Designing a nanobody against a nematode LYR protein

The target was a Complex 1 LYR protein domain-containing protein from Rhabditina, possibly a single domain of the full protein. Its site was mostly helical, with some loop residues, and offered a mix of aromatic, aliphatic, polar and charged side chains.

Target sequence: MSSAISRANWVTLYKNLQREAAKFPQYNYRAFFQRRIRDYFVKNRSVADPKQLEALYKEGQRNLEVIRRQATINSLYPHQKTAVEATLQH

Starting nanobody (VHH): QVQLQESGGGLVQTGGSLRLSCKASGRGFITIVDAWSRQAPGKQREFVASIFAKGGNTYYSGSVKGRFTVSRDNAKETVYLQMNDLKPEDSAVYYCAALVLPPGGPFFGLADYWGRGTQVTVSS

The predicted pose of the binder on its target:
């Protein structure tokens, strides 16, 4: 029985990372995060060792939480839109 | 591990000025972005200002633009918030945060750290 991370899991992680990075209204934040996410996946695309792959996946998940947290502080989310939207109008 | 320490808060009259500092301490980290946010009682936390350590690009919320200036001393790993023309509406606990790369080279290793906050009170 394999506990290997699937190709679908990696594709989903990549998409989620890019989605959260795109939420930054500041250009420099978006450019930084989107480039770094791409470089992370390209640099590690040939890693085959299951322990290394698991560590990379966990690190990717941890970074998703960091980006999401920072994007919340620096951007509008649908759930926070009313309060932040009112502030931004004035 | 990185620790952030805010300082410079206090009581000031409307129209006055304060300068907040946030010092990052630790070993082997590289700061990407420092940000200031604030939270008044009964209100949601809001973004105030941020600065990229490389290049020095700055961003401000509309409520503070033109009155506040964020800056950074890279040698001291310290970010500042100069607050001018203060208003009672600026009263809040001010927090700094840092987005950093911990030791470990070129791999994806983002981490964020948060200060404990410093109180700013603007009297009318």
């Amino acid at each position: 029985m394999s506990s290997a991370i699937s190709r679908a899991n990696w594709v989903t992680l990549y998409k989620n990372l890019q989605r959260e990075a795109a939420k930054f209204p500041q250009y420099n934040y978006r450019a930084f995060f989107q480039r770094r996410i791409r470089d992370y996946f390209v640099k590690n695309r040939s890693v085959a060792d299951p322990k290394q792959l698991e560590a990379l996946y966990k690190e990717g998940q941890r970074n998703l939480e960091v980006i999401r947290r920072q994007a919340t502080i620096n951007s509008l989310y649908p759930h926070q839109k009313t309060a932040v939207e009112a502030t931004l109008q004035h | 591990q990185v620790q952030l320490q805010e300082s410079g808060g206090g009581l000031v009259q409307t129209g006055g000025s304060l300068r907040l500092s946030c010092k990052a301490s630790g070993r082997g980290f590289i700061t990407i972005v420092d940000a200031w946010s604030r939270q008044a009682p009964g209100k949601q936390r809001e973004f105030v200002a941020s600065i990229f350590a490389k290049g020095g690009n700055t961003y401000y919320s509309g409520s503070v633009k033109g009155r506040f200036t964020v800056s950074r001393d890279n040698a001291k790993e310290t970010v500042y918030l100069q607050m001018n023309d203060l208003k009672p509406e600026d009263s809040a606990v001010y927090y700094c945060a840092a987005l950093v790369l911990p030791p470990g080279g070129p791999f994806f290793g983002l981490a964020d750290y948060w200060g404990r906050g410093t109180q700013v009170t603007v009297s009318s």

The structures and binding effects described here were computed by a structure prediction model, so they are informed guesses rather than measurements. Residues are numbered sequentially along each chain, not by an antibody scheme. Every edit was made to the binder's running best, in its framework or in its variable loops, CDR1 to CDR3.

1. After Leu110 to Ser in CDR3, the predicted interface was less stable than the starting one. The leucine had rested against target Phe33 and Ile67, its backbone hydrogen-bonded to target Asn63. The variant could not be placed reliably, but a small polar serine was presumably a poor cover for that greasy patch.

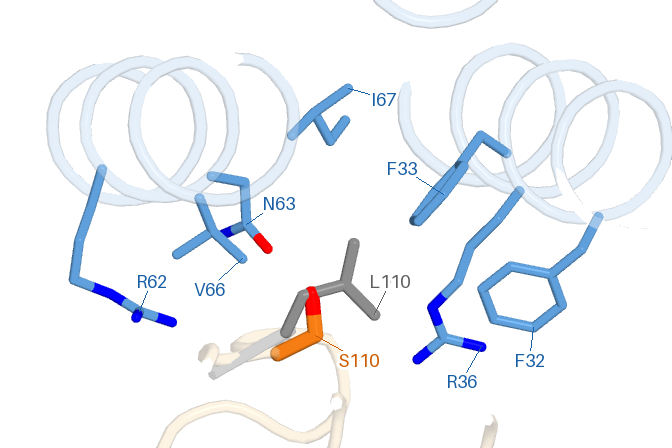
Leu110 to Ser is overlaid on the earlier pose near target Phe33, Asn63 and Ile67, with the old side chain gray, the new one orange and target residues blue. Only one of the repeated predictions is pictured each time, with dashes for its possible hydrogen bonds; the description keeps to bonds found in a majority of the models.

2. Ser50 to Ala in CDR2 produced looser predicted binding than the running best. The serine had formed a hydrogen bond with target Tyr29. Alanine lacks only the hydroxyl, which suggested that this small polar group mattered, although no dependable pose emerged to confirm it.

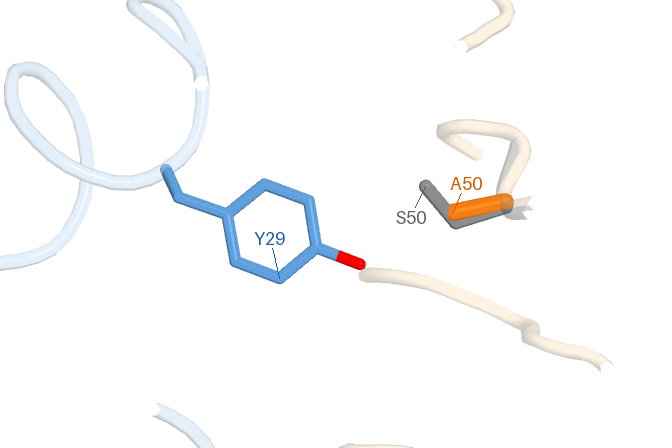
Ser50 to Ala is overlaid on the earlier pose beside target Tyr29.

3. Phe52 to Ile, Gly109 to Arg and Asp112 to Glu were tried together, and modelled binding dropped. In CDR2, Phe52 had lain against target Asn28 and Tyr29. In CDR3, Gly109 had only grazed the target, whereas Asp112 had touched target Val66, hydrogen-bonded to Gln70 and formed a salt bridge with Arg69. The new arrangement was uncertain, and no single edit could be blamed.

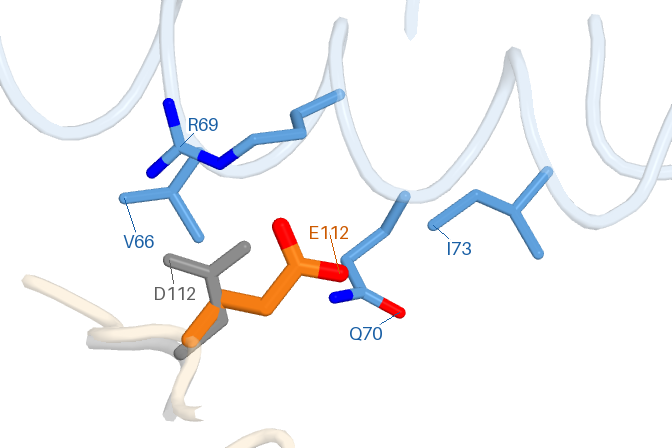
Asp112 to Glu is overlaid on the earlier pose near target Val66, Arg69 and Gln70.

4. The predicted effect of Asp112 to Ser alone was a reduction in binding. Serine has neither the charge to pair with target Arg69 nor aspartate's reach toward target Gln70. Losing those links was a likely cause, though the model settled on no clear pose.

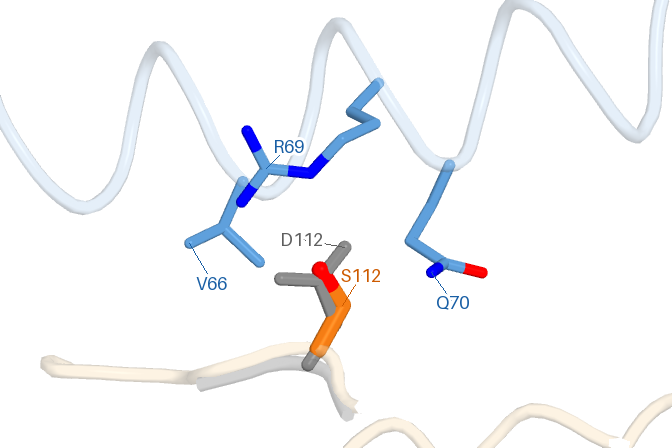
Asp112 to Ser is overlaid on the earlier pose near target Val66, Arg69 and Gln70.

5. With Ala35 to Tyr, Phe52 to Leu and Phe107 to Ile, one in each CDR, the computed interface was less stable. Binder Ala35 had lacked a steady contact, and Phe107 had bonded to target Arg36 through its backbone. Both trials that removed the Phe52 ring had now fared worse, but the companion edits and an unresolved pose left the cause open.

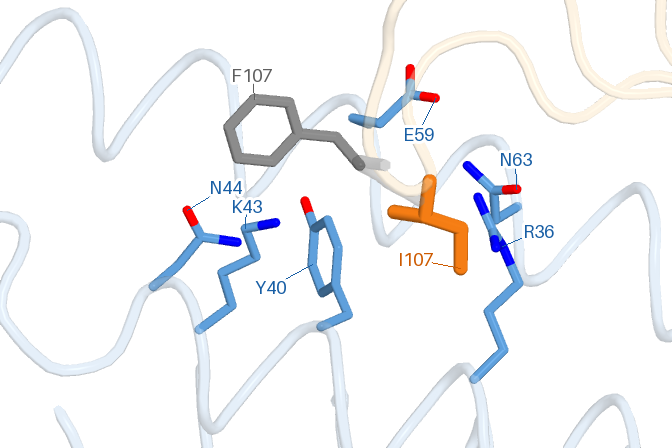
Phe107 to Ile is overlaid on the earlier pose near target Arg36, Tyr40 and Lys43.

6. Val33 to Ile in CDR1 and Leu101 to Ile in CDR3 produced much tighter predicted binding, and both were carried forward. Ile33 kept valine's contact with target Tyr29 and also reached target Phe33, while Ile101 lay against target Arg36 as leucine had. The framework gained contacts with target Ile73 and Leu76. The extra carbon at position 33 may have filled a gap between aromatic rings, but neither edit was tested alone.

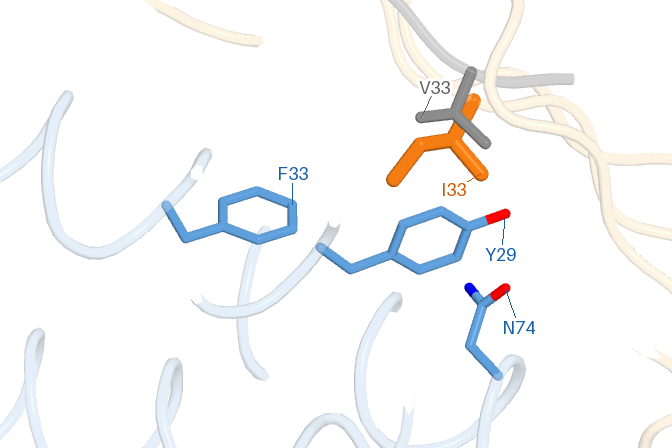
Val33 to Ile is shown with target Tyr29, Phe33 and Asn74.

7. Ile32 to Thr in CDR1 was tried with Phe107 to Asp, and binding fell in the model. Thr32 still touched target Phe32. Binder Phe107, however, had by now lain against target Asp39 and Lys43 as well as bonding to Arg36, and aspartate merely brushed that arginine. Both edits traded nonpolar surface for polar groups, which may have been costly to bury.

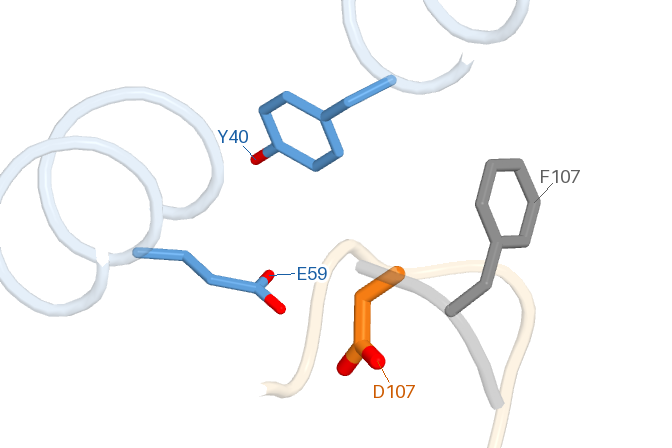
Phe107 to Asp is shown near target Tyr40 and Glu59, with the old binder overlaid on the new pose.

8. The predicted effect of Ile101 to Glu, Pro102 to Leu and Gly109 to Thr, all in CDR3, was an improvement, and all three joined the running best. Glu101 replaced simple packing against target Arg36 with a salt bridge. Thr109 lay against target Glu59, which glycine had only skimmed, and hydrogen-bonded to it through both side chain and backbone. Position 102 had no steady contact before or after. The new polar pairings plausibly helped, though their shares could not be separated.

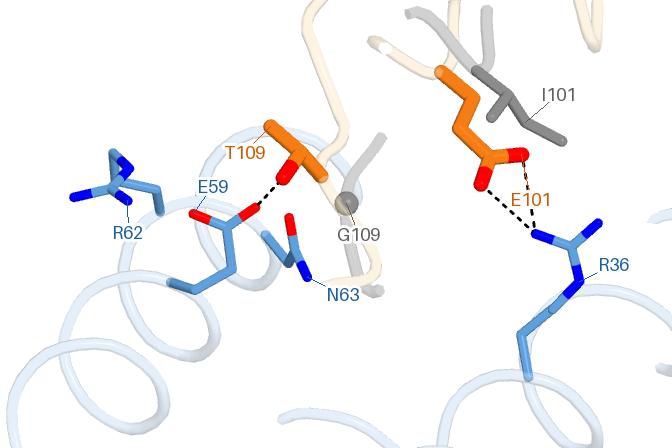
Gly109 to Thr and Ile101 to Glu are shown with target Arg36, Glu59, Arg62 and Asn63.

9. After Ala35 to Trp, Phe108 to Trp and Ala111 to Lys, the modelled interface was far less stable. Trp35 reached target Gln70, Trp108 added packing against target Ile37 and Asn63, and Lys111 found no steady partner. Yet the binder shifted, and its framework lost contacts with target Ile73 and Asn74. The larger side chains may have won local contacts at the expense of the overall fit.

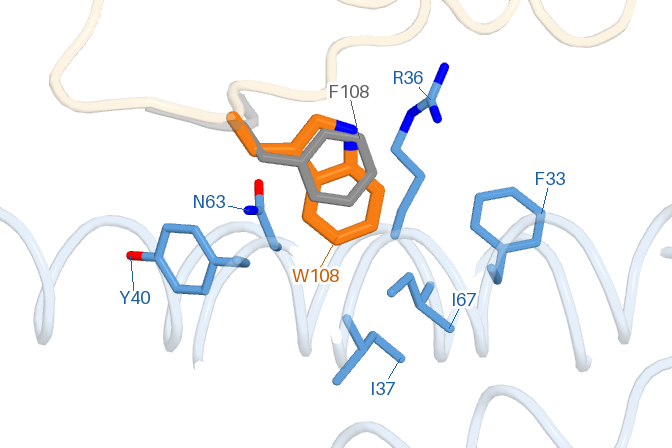
Phe108 to Trp is shown with target Arg36, Ile37, Tyr40 and Asn63.

10. Compared with the running best, Ile32 to Gln and Asp112 to Asn produced much looser predicted binding. No trustworthy pose was found. Glutamine presumably suited target Phe32 and Phe33 less well than isoleucine, while asparagine kept aspartate's shape but gave up the charge that had paired with target Arg69. Either change could have been responsible.

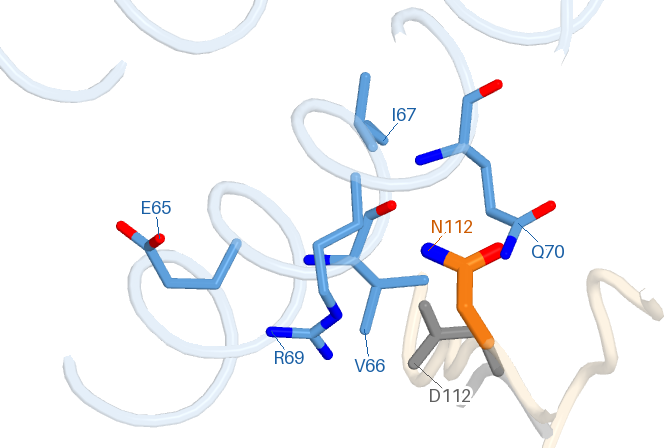
Asp112 to Asn is overlaid on the earlier pose near target Val66, Arg69 and Gln70.

11. Ile32 to Val, Ile33 to Leu and Ile51 to Pro were tried, and computed binding dropped sharply. Val32 kept its aromatic neighbours, and Pro51 in CDR2 kept a backbone hydrogen bond to target Tyr29. Leu33 touched target Phe24 in place of Phe33, and framework packing against target Ile73 and Leu76 disappeared. These modest changes did not clearly explain so large a loss.

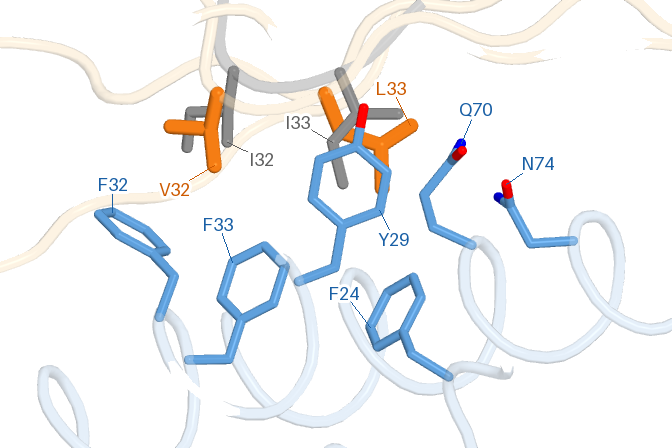
Ile33 to Leu and Ile32 to Val are shown with target Phe24, Tyr29, Phe32 and Phe33.

12. The effect of Gly55 to Ser in CDR2 on predicted binding was about neutral, and the edit was not kept. Glycine had made no steady contact, and serine only grazed target Asn28, while binder Asn57 lost its hydrogen bond to that residue. This position seemed peripheral enough to tolerate a small side chain.

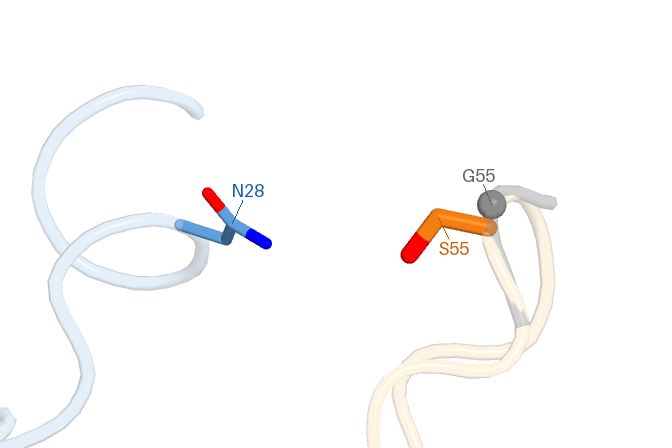
Gly55 to Ser is shown beside target Asn28.

13. After Glu101 to Pro, the predicted interface was far less stable. Proline could not replace the salt bridge to target Arg36, and its ring restricts the backbone. Because uncharged leucine and isoleucine had served here earlier, distortion of CDR3 may have added to the loss of charge, but the pose was too uncertain to tell.

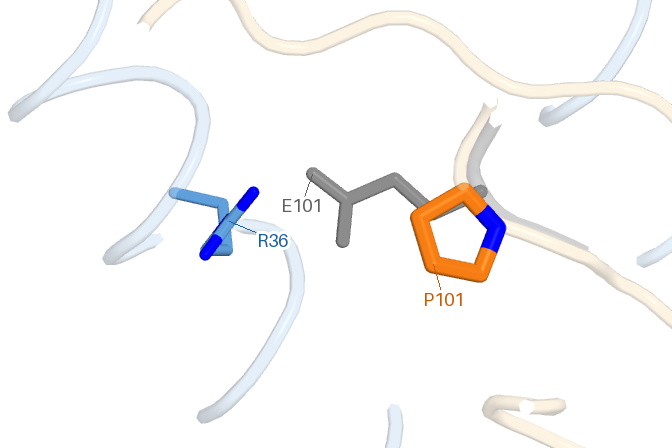
Glu101 to Pro is shown beside target Arg36.

14. Phe107 to Thr and Leu110 to Thr produced much looser modelled binding than the running best. Position 107 exchanged its contacts, by then with target Ala55 and Leu56, for one with target Tyr40. Thr110 kept the backbone bond to target Asn63 but lost leucine's packing against target Phe33, Asn63, Val66 and Ile67. Alongside the first trial, this suggested that position 110 needed nonpolar bulk.

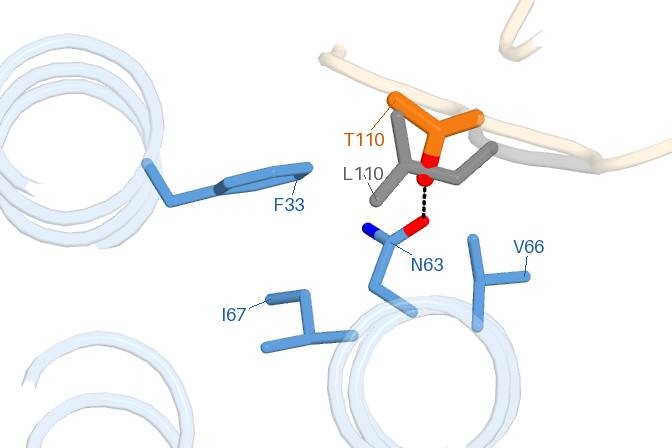
Leu110 to Thr is shown with target Phe33, Asn63, Val66 and Ile67.

15. Ile33 to Lys and Ser50 to Asn were tried, and binding fell steeply in the model. Lys33 left target Tyr29 and Phe33 to hydrogen-bond with target Gln70 and Asn74. Asn50 retained serine's bond to target Asn74 but lost hold of Tyr29, and the binder shifted. The new hydrogen bonds apparently could not make up for leaving the aromatic patch.

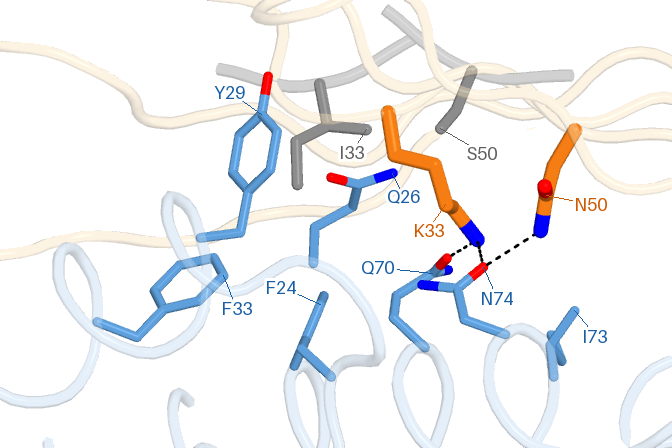
Ile33 to Lys and Ser50 to Asn are shown with target Tyr29, Phe33, Gln70 and Asn74.

16. The computed effect of Thr109 to Asp and Ala111 to Ile was a reduction in binding. Asp109 gained a salt bridge with target Arg62, but placed a negative charge beside target Glu59, where threonine's hydroxyl had made a hydrogen bond. Ile111, like alanine, scarcely reached target Val66. Repulsion between the two acids may have outweighed the new attraction.

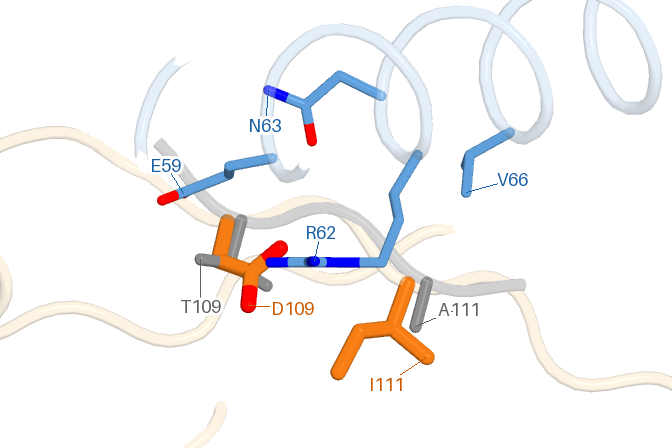
Thr109 to Asp and Ala111 to Ile are shown with target Glu59, Arg62 and Val66.

17. With Glu101 to Gln and Phe107 to Tyr, the predicted interface was far less stable. Gln101 made a neutral hydrogen bond to target Arg36 in place of the salt bridge. Tyr107 lay against target Tyr40, Lys43, Asn44 and Leu56 and hydrogen-bonded to that asparagine. Elsewhere, binder Ile32, Phe47 and Ser50 each lost some packing. This trial alone could not separate the two edits.

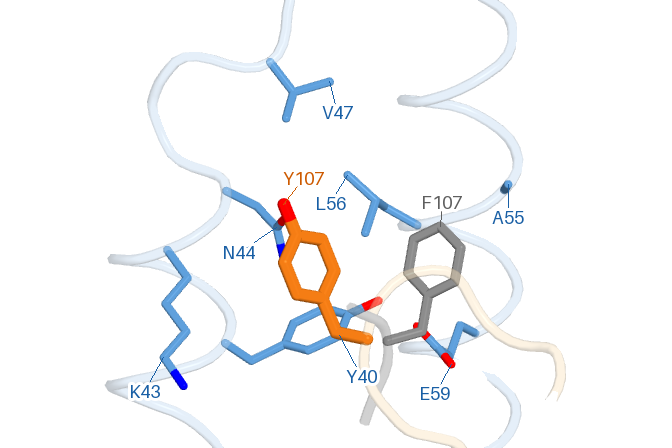
Phe107 to Tyr is shown with target Tyr40, Lys43, Asn44 and Leu56.

18. Phe107 to Tyr alone produced tighter predicted binding and was carried forward. The ring moved from target Ala55 and Leu56 to target Asp39, Tyr40 and Lys43, and its backbone hydrogen-bonded to target Glu59. A ring with a polar tip plausibly suited this partly charged surface. Since this design differed from the previous variant only at position 101, that variant's large loss pointed to Glu101 to Gln, probably through the missing salt bridge.

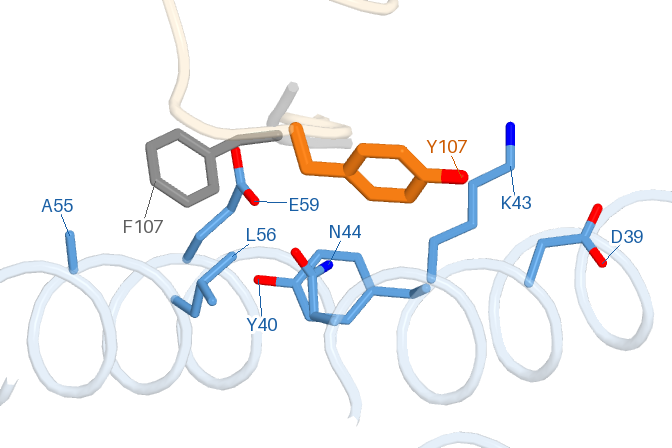
Phe107 to Tyr is shown with target Asp39, Tyr40, Lys43 and Glu59.

19. Ile32 to Val and Tyr59 to Phe were tried, and modelled binding dropped sharply. The shorter Val32 kept target Phe32 but no longer reached Phe33. In CDR2, Phe59 still touched target Gln26 but lost tyrosine's hydrogen bond to target Asn28 and its contact with Tyr29. Removing just a carbon and a hydroxyl seemed to loosen this side of the site, though their separate costs remained unknown.

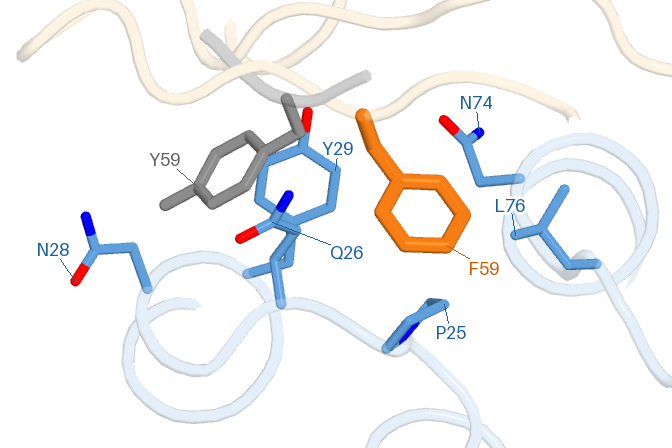
Tyr59 to Phe is shown with target Gln26, Asn28 and Tyr29.

The best design overall came from trial 18 and was predicted to bind far better than the start. Its net edits were Val33 to Ile, Leu101 to Glu (by way of Ile), Pro102 to Leu, Phe107 to Tyr and Gly109 to Thr.

Final sequence: QVQLQESGGGLVQTGGSLRLSCKASGRGFITIIDAWSRQAPGKQREFVASIFAKGGNTYYSGSVKGRFTVSRDNAKETVYLQMNDLKPEDSAVYYCAALVELPGGPYFTLADYWGRGTQVTVSS

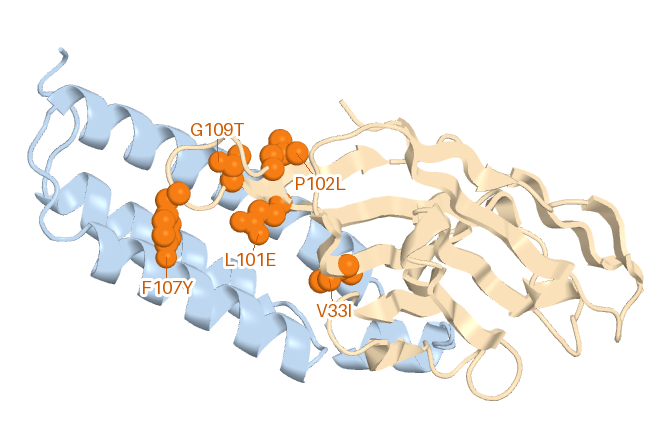
The final complex is shown with the target pale blue, the binder pale orange and side chains that differ from the start as orange spheres.

For this target, the predictions favored close nonpolar packing over its Tyr29, Phe32, Phe33, Val66 and Ile67, supplied by binder Ile32, Ile33, Phe52, Leu99 and Leu110. Beside that core, they favored hydroxyls at binder Ser50 and Tyr59, facing target Tyr29 and Asn28. Along CDR3, they favored acids at positions 101 and 112 opposite target Arg36 and Arg69, a neutral hydrogen-bonding threonine at 109 opposite target Glu59, and the rings of Tyr107 and Phe108 against target Tyr40. The evidence was cleanest at binder positions 50, 101, 107, 110 and 112, where edits were made singly.

The predictions disfavored shrinking the core side chains or making them polar, and neutralizing either acid. Combined edits also cautioned against an acid beside target Glu59 and against added bulk that moved the binder. The framework was worth watching too, since binder Ser37, Arg45, Phe47 and Trp114 covered target Ile73, Asn74 and Leu76, and several of the largest predicted losses came with contacts lost there.